Nanobody variants against a Paenibacillaceae acetyltransferase

Target acetyltransferase: MTYTYRKDRTNIDWTQVTRLLNGFGLTDCTPEQTERAFVNSAVNVFVFDGGQLIGCGRALSDGISQAAVYNIAVDEAYHHQGLGKKIIALILEETAGCNVVLYTHPDTVGWYEEQGFRRMKTGLALYHPDRISKLAGMGFI

Starting nanobody binder, numbered sequentially along its chain: EVKLVESGGGLVQPGGSLRLSCAASGKIFLIGSMGWYRQTPGKQRDLVAYIRLNDDTKYGDSVKGRFTISRDNTKNTVYLQMNSLKPEDTAVYYCAAIPAMFGGHDAPYYWGQGTQVTVSS

The two are predicted to dock like this:
């Protein structure tokens, strides 16, 4: 079984990307908003099984010193095969030379630590007012 | 913490039906996708079905058309309606949940303790 990893946006079905991301609660976006977020990201990764979208990820970056990782997702039928780790590895390759940051669900921090990330002791977030109560209740802050 | 408790397993004849329930408690807003896996002795857990926060569903090939997954958000409960049961469906069925706002890759899931389903004459 061979999966295709793509970094370009040619012929991407933004409805499918949106359904994947919204399905995990990573976003609450329309396909147009999803496309705009990926267009504005320095790094895009999409994963396909044949013609089927099965994973994605993106990073914001200045291309010089700073990057932030968002929207790493893999279809549940394809979990536990290392696809998420490869998406991260591709993003880190494209952002070599940058400080790379993220925030994640409290119970998933260990998974990112396995990829070489460390807990940031001086990190601060100003979350949007509409989301801060939920995120605090979940233990993001 | 998140706690998942399965119920509804049992013994049923081939061609029969069962409905499994998985009640979630604790910090429920930490839960994203929920689903069912099954395991026979000596085998890995196989995906049976899952339902996402946006109600997208997926099924394993061997159960498509026979099983239906659903969610009742007022009860924080996910159901698996199993119809046209076959001896091959005999397994321990585990409820599983993926942390919300996480793409569900290789990180640990939340797991129930399992419920036995036996399909035999």
């Amino acid at each position: 079984m061979t999966y295709t990893y793509r970094k370009d946006r040619t012929n991407i079905d933004w409805t499918q990307v949106t359904r994947l991301l919204n399905g995990f609660g990573l976003t609450d976006c329309t396909p147009e908003q999803t496309e705009r977020a990926f267009v504005n990201s320095a790094v895009n990764v999409f994963v396909f099984d044949g013609g089927q979208l099965i994973g994605c990820g993106r990073a914001l970056s200045d291309g010089i010193s700073q990057a932030a990782v968002y929207n790493i997702a893999v279809d549940e039928a394809y979990h536990h095969q290392g696809l998420g780790k490869k998406i991260i590895a591709l993003i880190l390759e494209e952002t070599a030379g940058c400080n790379v940051v993220l925030y994640t669900h409290p119970d998933t921090v260990g998974w990112y630590e396995e990829q070489g990330f460390r807990r940031m002791k001086t990190g601060l977030a100003l979350y949007h007012p509409d989301r801060i109560s939920k995120l605090a209740g979940m233990g993001f802050i | 913490e998140v706690k998942l408790v399965e119920s509804g397993g049992g013994l049923v004849q081939p061609g029969g039906s069962l409905r499994l329930s998985c009640a979630a408690s604790g910090k429920i807003f930490l839960i994203g996708s929920m689903g069912w896996y099954r395991q026979t002795p000596g085998k890995q857990r196989d995906l049976v079905a899952y339902i996402r926060l946006n109600d997208d569903t997926k099924y394993g090939d061997s159960v498509k058309g026979r099983f239906t997954i659903s969610r009742d958000n007022t009860k924080n409960t996910v159901y698996l309606q199993m119809n046209s049961l076959k001896p091959e469906d005999t397994a321990v069925y585990y409820c599983a949940a993926i942390p919300a706002m996480f793409g569900g890759h290789d990180a640990p899931y939340y797991w129930g303790q399992g419920t036995q389903v036996t399909v035999s004459s």

All structures and outcomes here are computed predictions, not experimental measurements.

1. Does Y50K with G103W leave the binder's predicted affinity intact? Result: No, predicted affinity drops sharply. In the parent sequence, binder Y50 in CDR2 hydrogen-bonds to target D75 and E76, while the backbone of binder G103 in CDR3 bonds to target V74 and H79. The variant cannot be placed reliably on the target, and the two effects cannot be separated. Neither replacement is kept.

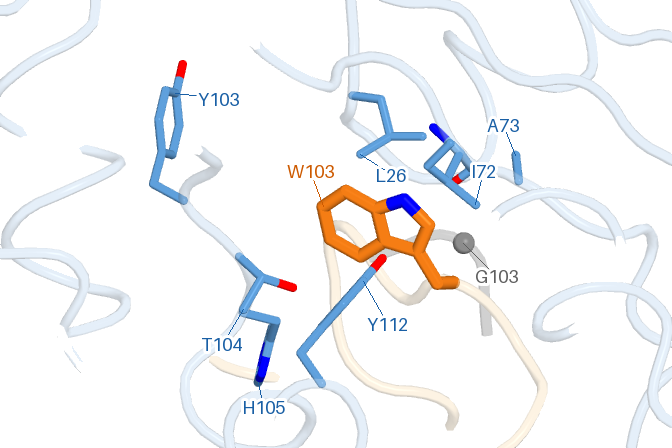
G103W near target L26, I72 and Y112, with the old side chain gray, the new one orange and target residues blue. The close-ups each come from a single predicted structure, whose polar contacts are dashed; a bond that most other predictions lack is treated as absent in the text.

2. Evaluate G103Y alone: is the predicted binder better, worse or equivalent? Result: Worse. No dependable binding arrangement emerges. Glycine has no side chain and lets a backbone approach closely, so a tyrosine ring may obstruct the loop's approach to target V74 and H79. The parent sequence stands.

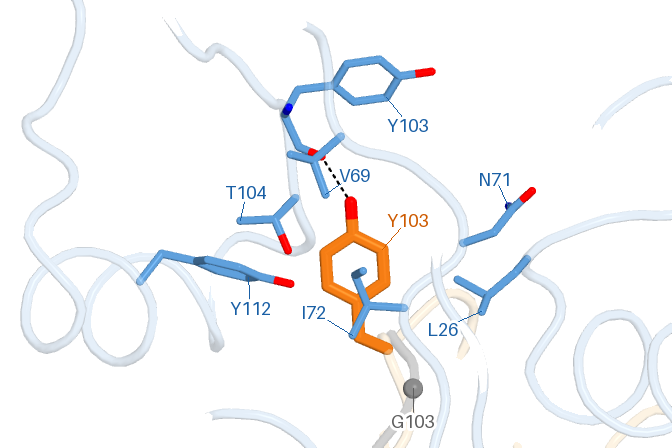
G103Y with target L26, I72 and Y112.

3. Predict the direction in which S33G with G103W shifts affinity for the target. Result: Downward; affinity is expected to drop. Binder S33 in CDR1 hydrogen-bonds to target E76, and glycine removes its hydroxyl. Tryptophan again adds bulk to CDR3. Either could hurt, but the modelled complex is too uncertain to show new contacts. Both replacements are dropped.

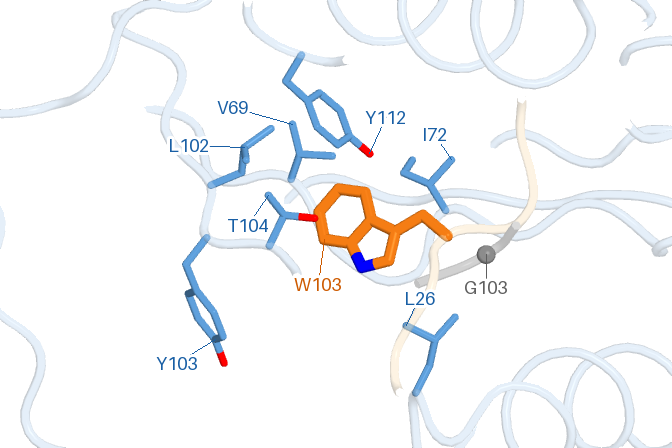
G103W with target V69, I72 and Y112.

4. Tag the A107G variant with one prediction: better, worse or tie. Result: Better. Binder A107 in CDR3 rests against target T108 and W111, whereas glycine only grazes target H80 and W111. Binder F102 gains contact with target Y112, and binder H105 loses target I72. Glycine's flexibility may let the loop settle more comfortably. A107G enters the parent sequence.

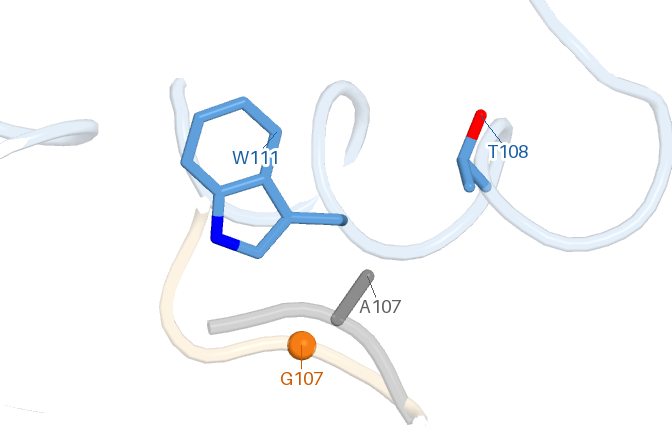
A107G beside target T108 and W111.

5. Does Y50G with Y109D preserve the modelled affinity? Result: No, modelled affinity falls steeply. The replacements remove aromatic rings from CDR2 and CDR3. In the starting complex, binder Y50 meets target D75 and E76, and binder Y109 meets target H79 and H80. The variant has no trustworthy placement, so the cause remains unresolved. Neither replacement is kept.

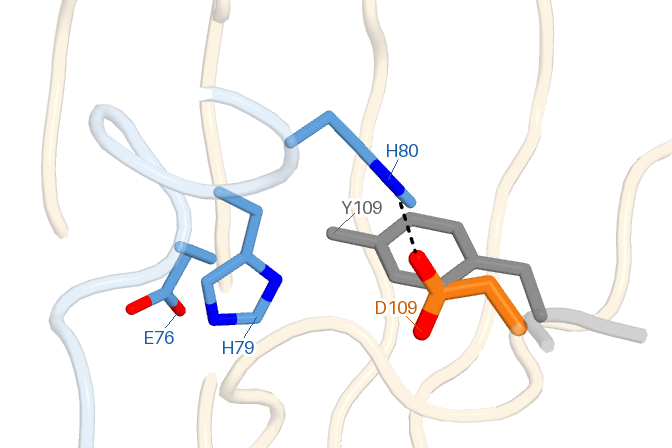
Y109D with target E76, H79 and H80.

6. Evaluate binder replacements L30S and H105F: is predicted binding better, worse or equivalent? Result: Better. In CDR1, serine gives up leucine's packing against target H105 and M138 but still hydrogen-bonds to that histidine. In CDR3, binder H105 lies against only target W111; phenylalanine also reaches target I72, V74 and G84 and forms a backbone hydrogen bond with target H80. Fuller contact with this largely nonpolar patch may help, though neither replacement is tested alone. Both carry forward.

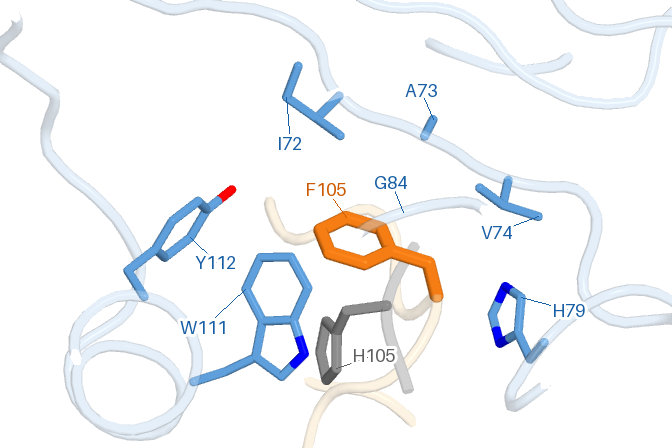
Binder H105F among target I72, V74, G84 and W111.

7. Predict which way Y50S with L53T moves affinity. Result: Neither direction; expected affinity is about the same. Binder position 50 switches its hydrogen bond from target D75 to E76. Binder T53 keeps the backbone bond to target G23 and adds bonds to the backbones of target G23 and G25. Binder S33 and N54 lose hydrogen bonds, however, so gains and losses may cancel. The parent sequence stays.

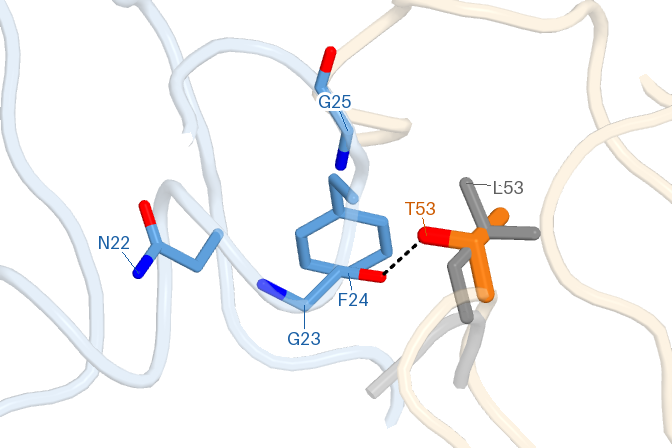
L53T alongside target N22, G23, F24 and G25.

8. Tag the predicted outcome of S30Y with R52L: better, worse or tie? Result: Worse, by a wide margin. Binder R52 in CDR2 forms salt bridges with target D75 and E76, whereas leucine retains only contact with target G23. Binder Y30 adds contacts with target D107 and M138. Leaving the acidic pair without arginine's positive charge plausibly outweighs these, although the tyrosine could also contribute to the decline. Both are dropped.

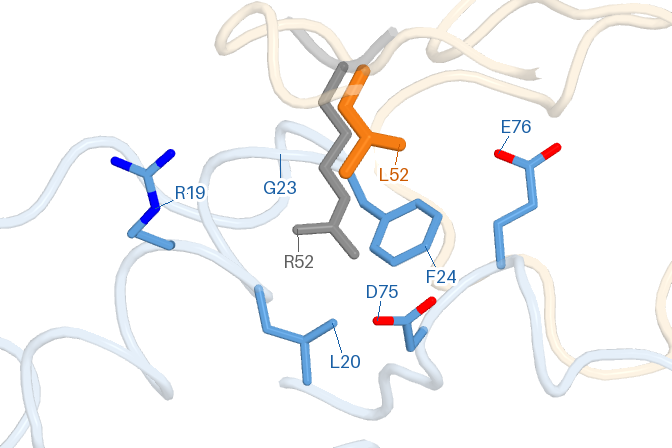
R52L near target G23, D75 and E76.

9. Does predicted affinity survive G103L with D106S? Result: No, it is predicted to drop greatly. Binder position 103 trades a backbone hydrogen bond to target H79 for packing against target I72 and Y112. Binder D106 bonds to the backbones of target H80, Q81 and G82, while serine bonds to target W111 instead. The new contacts apparently do not make up for a looser hold on that target loop. Neither replacement is kept.

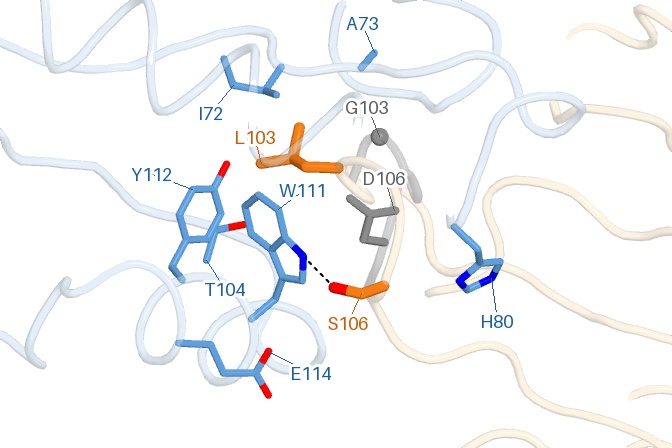
G103L and D106S with target I72, H80, W111 and Y112.

10. Evaluate F29Q with F105T: a better, worse or equivalent binder in the model? Result: Better. Binder Q29 in CDR1 touches target M138, as phenylalanine does. The smaller, branched binder T105 keeps target V74, G84 and W111, exchanges I72 for A73, and loses the backbone bond to target H80. Binder F102 regains target W111. A compact residue may leave its neighbours more room, but the credit belongs to the pair. Both join the parent sequence.

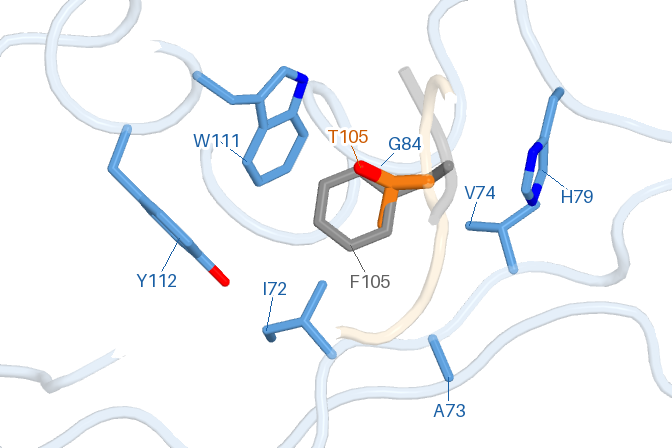
F105T among target A73, V74, G84 and W111.

11. Predict how G103Y with Y109E shifts affinity. Result: Downward; the expected loss is large. Binder Y103 loses glycine's backbone bond to target V74 and only brushes target I72 and Y112, while binder G104 loses its bond to target H79. Binder position 109 exchanges packing against target T108 for a hydrogen bond to target H80. This fits a CDR3 loop displaced by bulk, though the glutamate may matter too. The parent sequence stands.

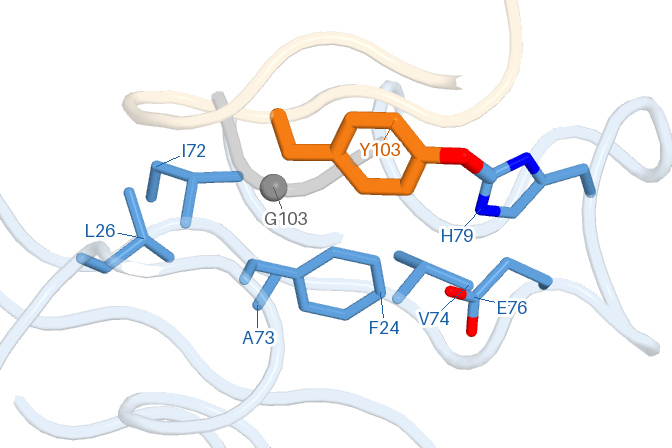
G103Y near target I72, V74 and H79.

12. Which predicted tag fits I98T with F102T: better, worse or tie? Result: Worse. Binder position 98 makes only marginal contact before and after. Binder F102 nestles against target T108, W111 and Y112, whereas threonine meets target H105 and T108 and misses both aromatic rings. Lost aromatic packing is a plausible cause, although it is not isolated. Neither CDR3 replacement is kept.

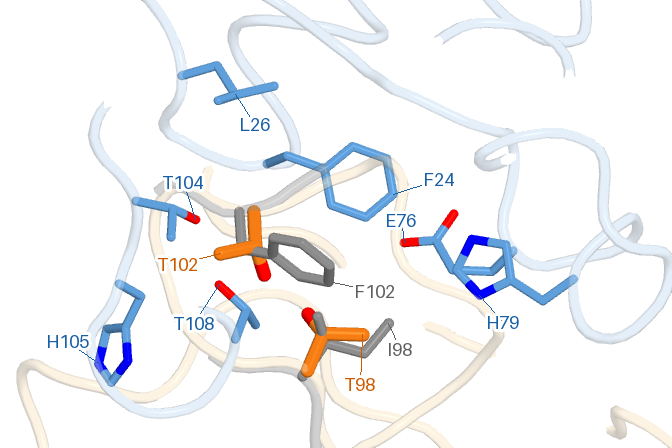
I98T and F102T with target F24, H79, H105 and T108.

13. Does N54Y with G103E leave computed affinity intact? Result: No, computed affinity falls substantially. Binder position 54 in CDR2 swaps a hydrogen bond to the backbone of target R19 for one to target D28. Binder E103 contacts target L26 and bonds to target Y112, but loses the backbone bond to target V74. A charged side chain may be costly in these partly nonpolar surroundings. Both replacements are dropped.

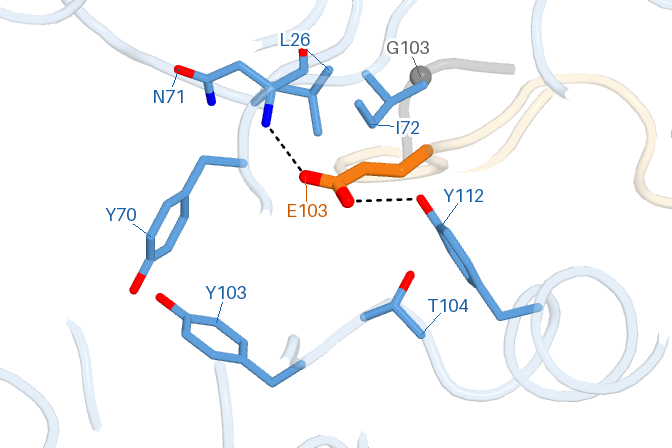
G103E near target L26, I72 and Y112.

14. Evaluate L53F with T105K: is expected binding better, worse or equivalent? Result: Much worse. Binder F53 retains the backbone bond to target G23 and adds contact with target G25. Binder K105 keeps only target W111, losing threonine's contacts with target A73, V74 and G84. A long, charged lysine probably suits this patch poorly, though an effect of L53F cannot be excluded. The parent sequence stays.

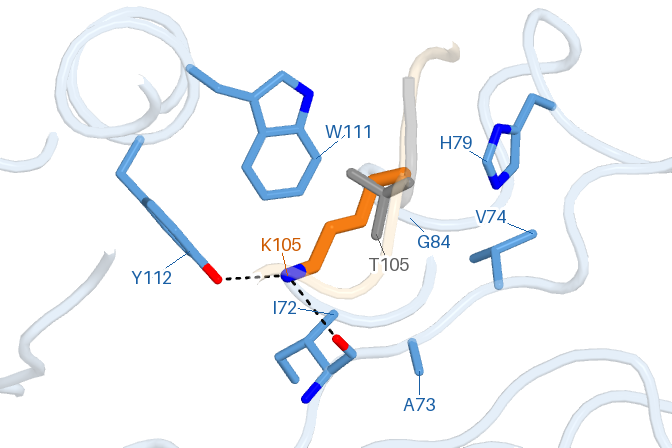
T105K with target A73, V74, G84 and W111.

15. Predict the direction in which Y110G shifts affinity. Result: Downward; predicted affinity drops steeply. Binder Y110 in CDR3 both lies against and hydrogen-bonds to target D107. With glycine, no reliable complex emerges. The tyrosine may also support the loop's shape, but that is an inference. The replacement is not kept.

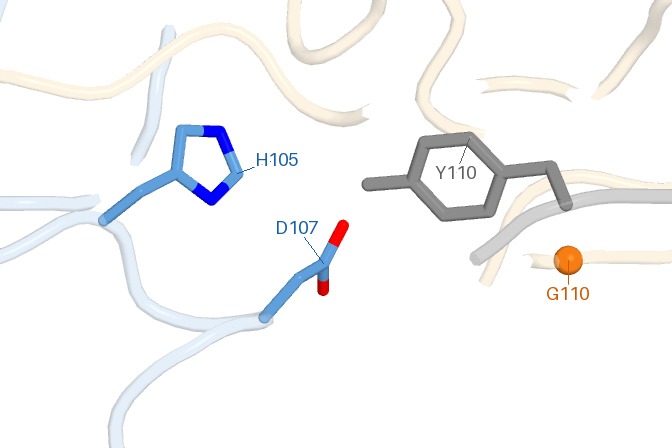
Y110G beside target H105 and D107.

The best design overall is variant 10, which carries F29Q, L30S, H105T and A107G relative to the starting binder. It is predicted to be far better than the start, and its interface is modelled with confidence.

Final sequence: EVKLVESGGGLVQPGGSLRLSCAASGKIQSIGSMGWYRQTPGKQRDLVAYIRLNDDTKYGDSVKGRFTISRDNTKNTVYLQMNSLKPEDTAVYYCAAIPAMFGGTDGPYYWGQGTQVTVSS

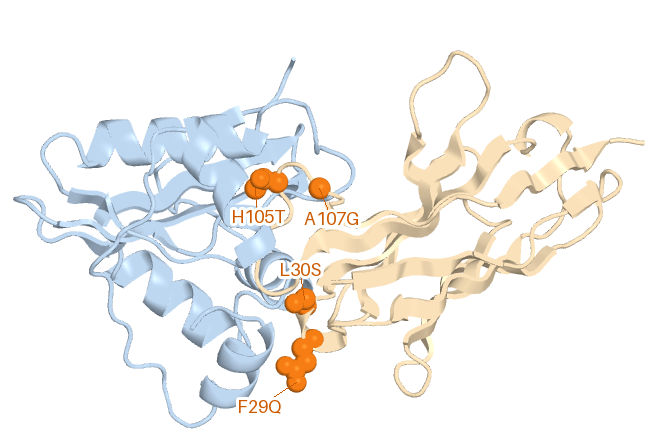
The whole final complex, with the target pale blue, the binder pale orange and side chains that differ from the start as orange spheres.

What does this target want from a binder? In CDR3, the predictions favor glycine at 103, whose backbone bonds to target V74, and glycine over alanine at 107. They favor an aromatic residue at binder 102 against target W111 and Y112, a compact, uncharged threonine at binder 105 against target A73, V74 and W111, and tyrosine at binder 110 facing target D107.

In CDR2, they favor arginine at 52 opposite target D75 and E76, while serine at binder 50 and threonine at 53 are tolerated together. In CDR1, the favored design has polar Q29 and S30 beside target M138 and H105. Only binder positions 103, 107 and 110 are tested alone, so the other preferences are less certain.

The predictions argue against bulk or charge at binder 103, lysine at 105, removing the positive charge at 52, and stripping the aromatic ring from 102 or 110.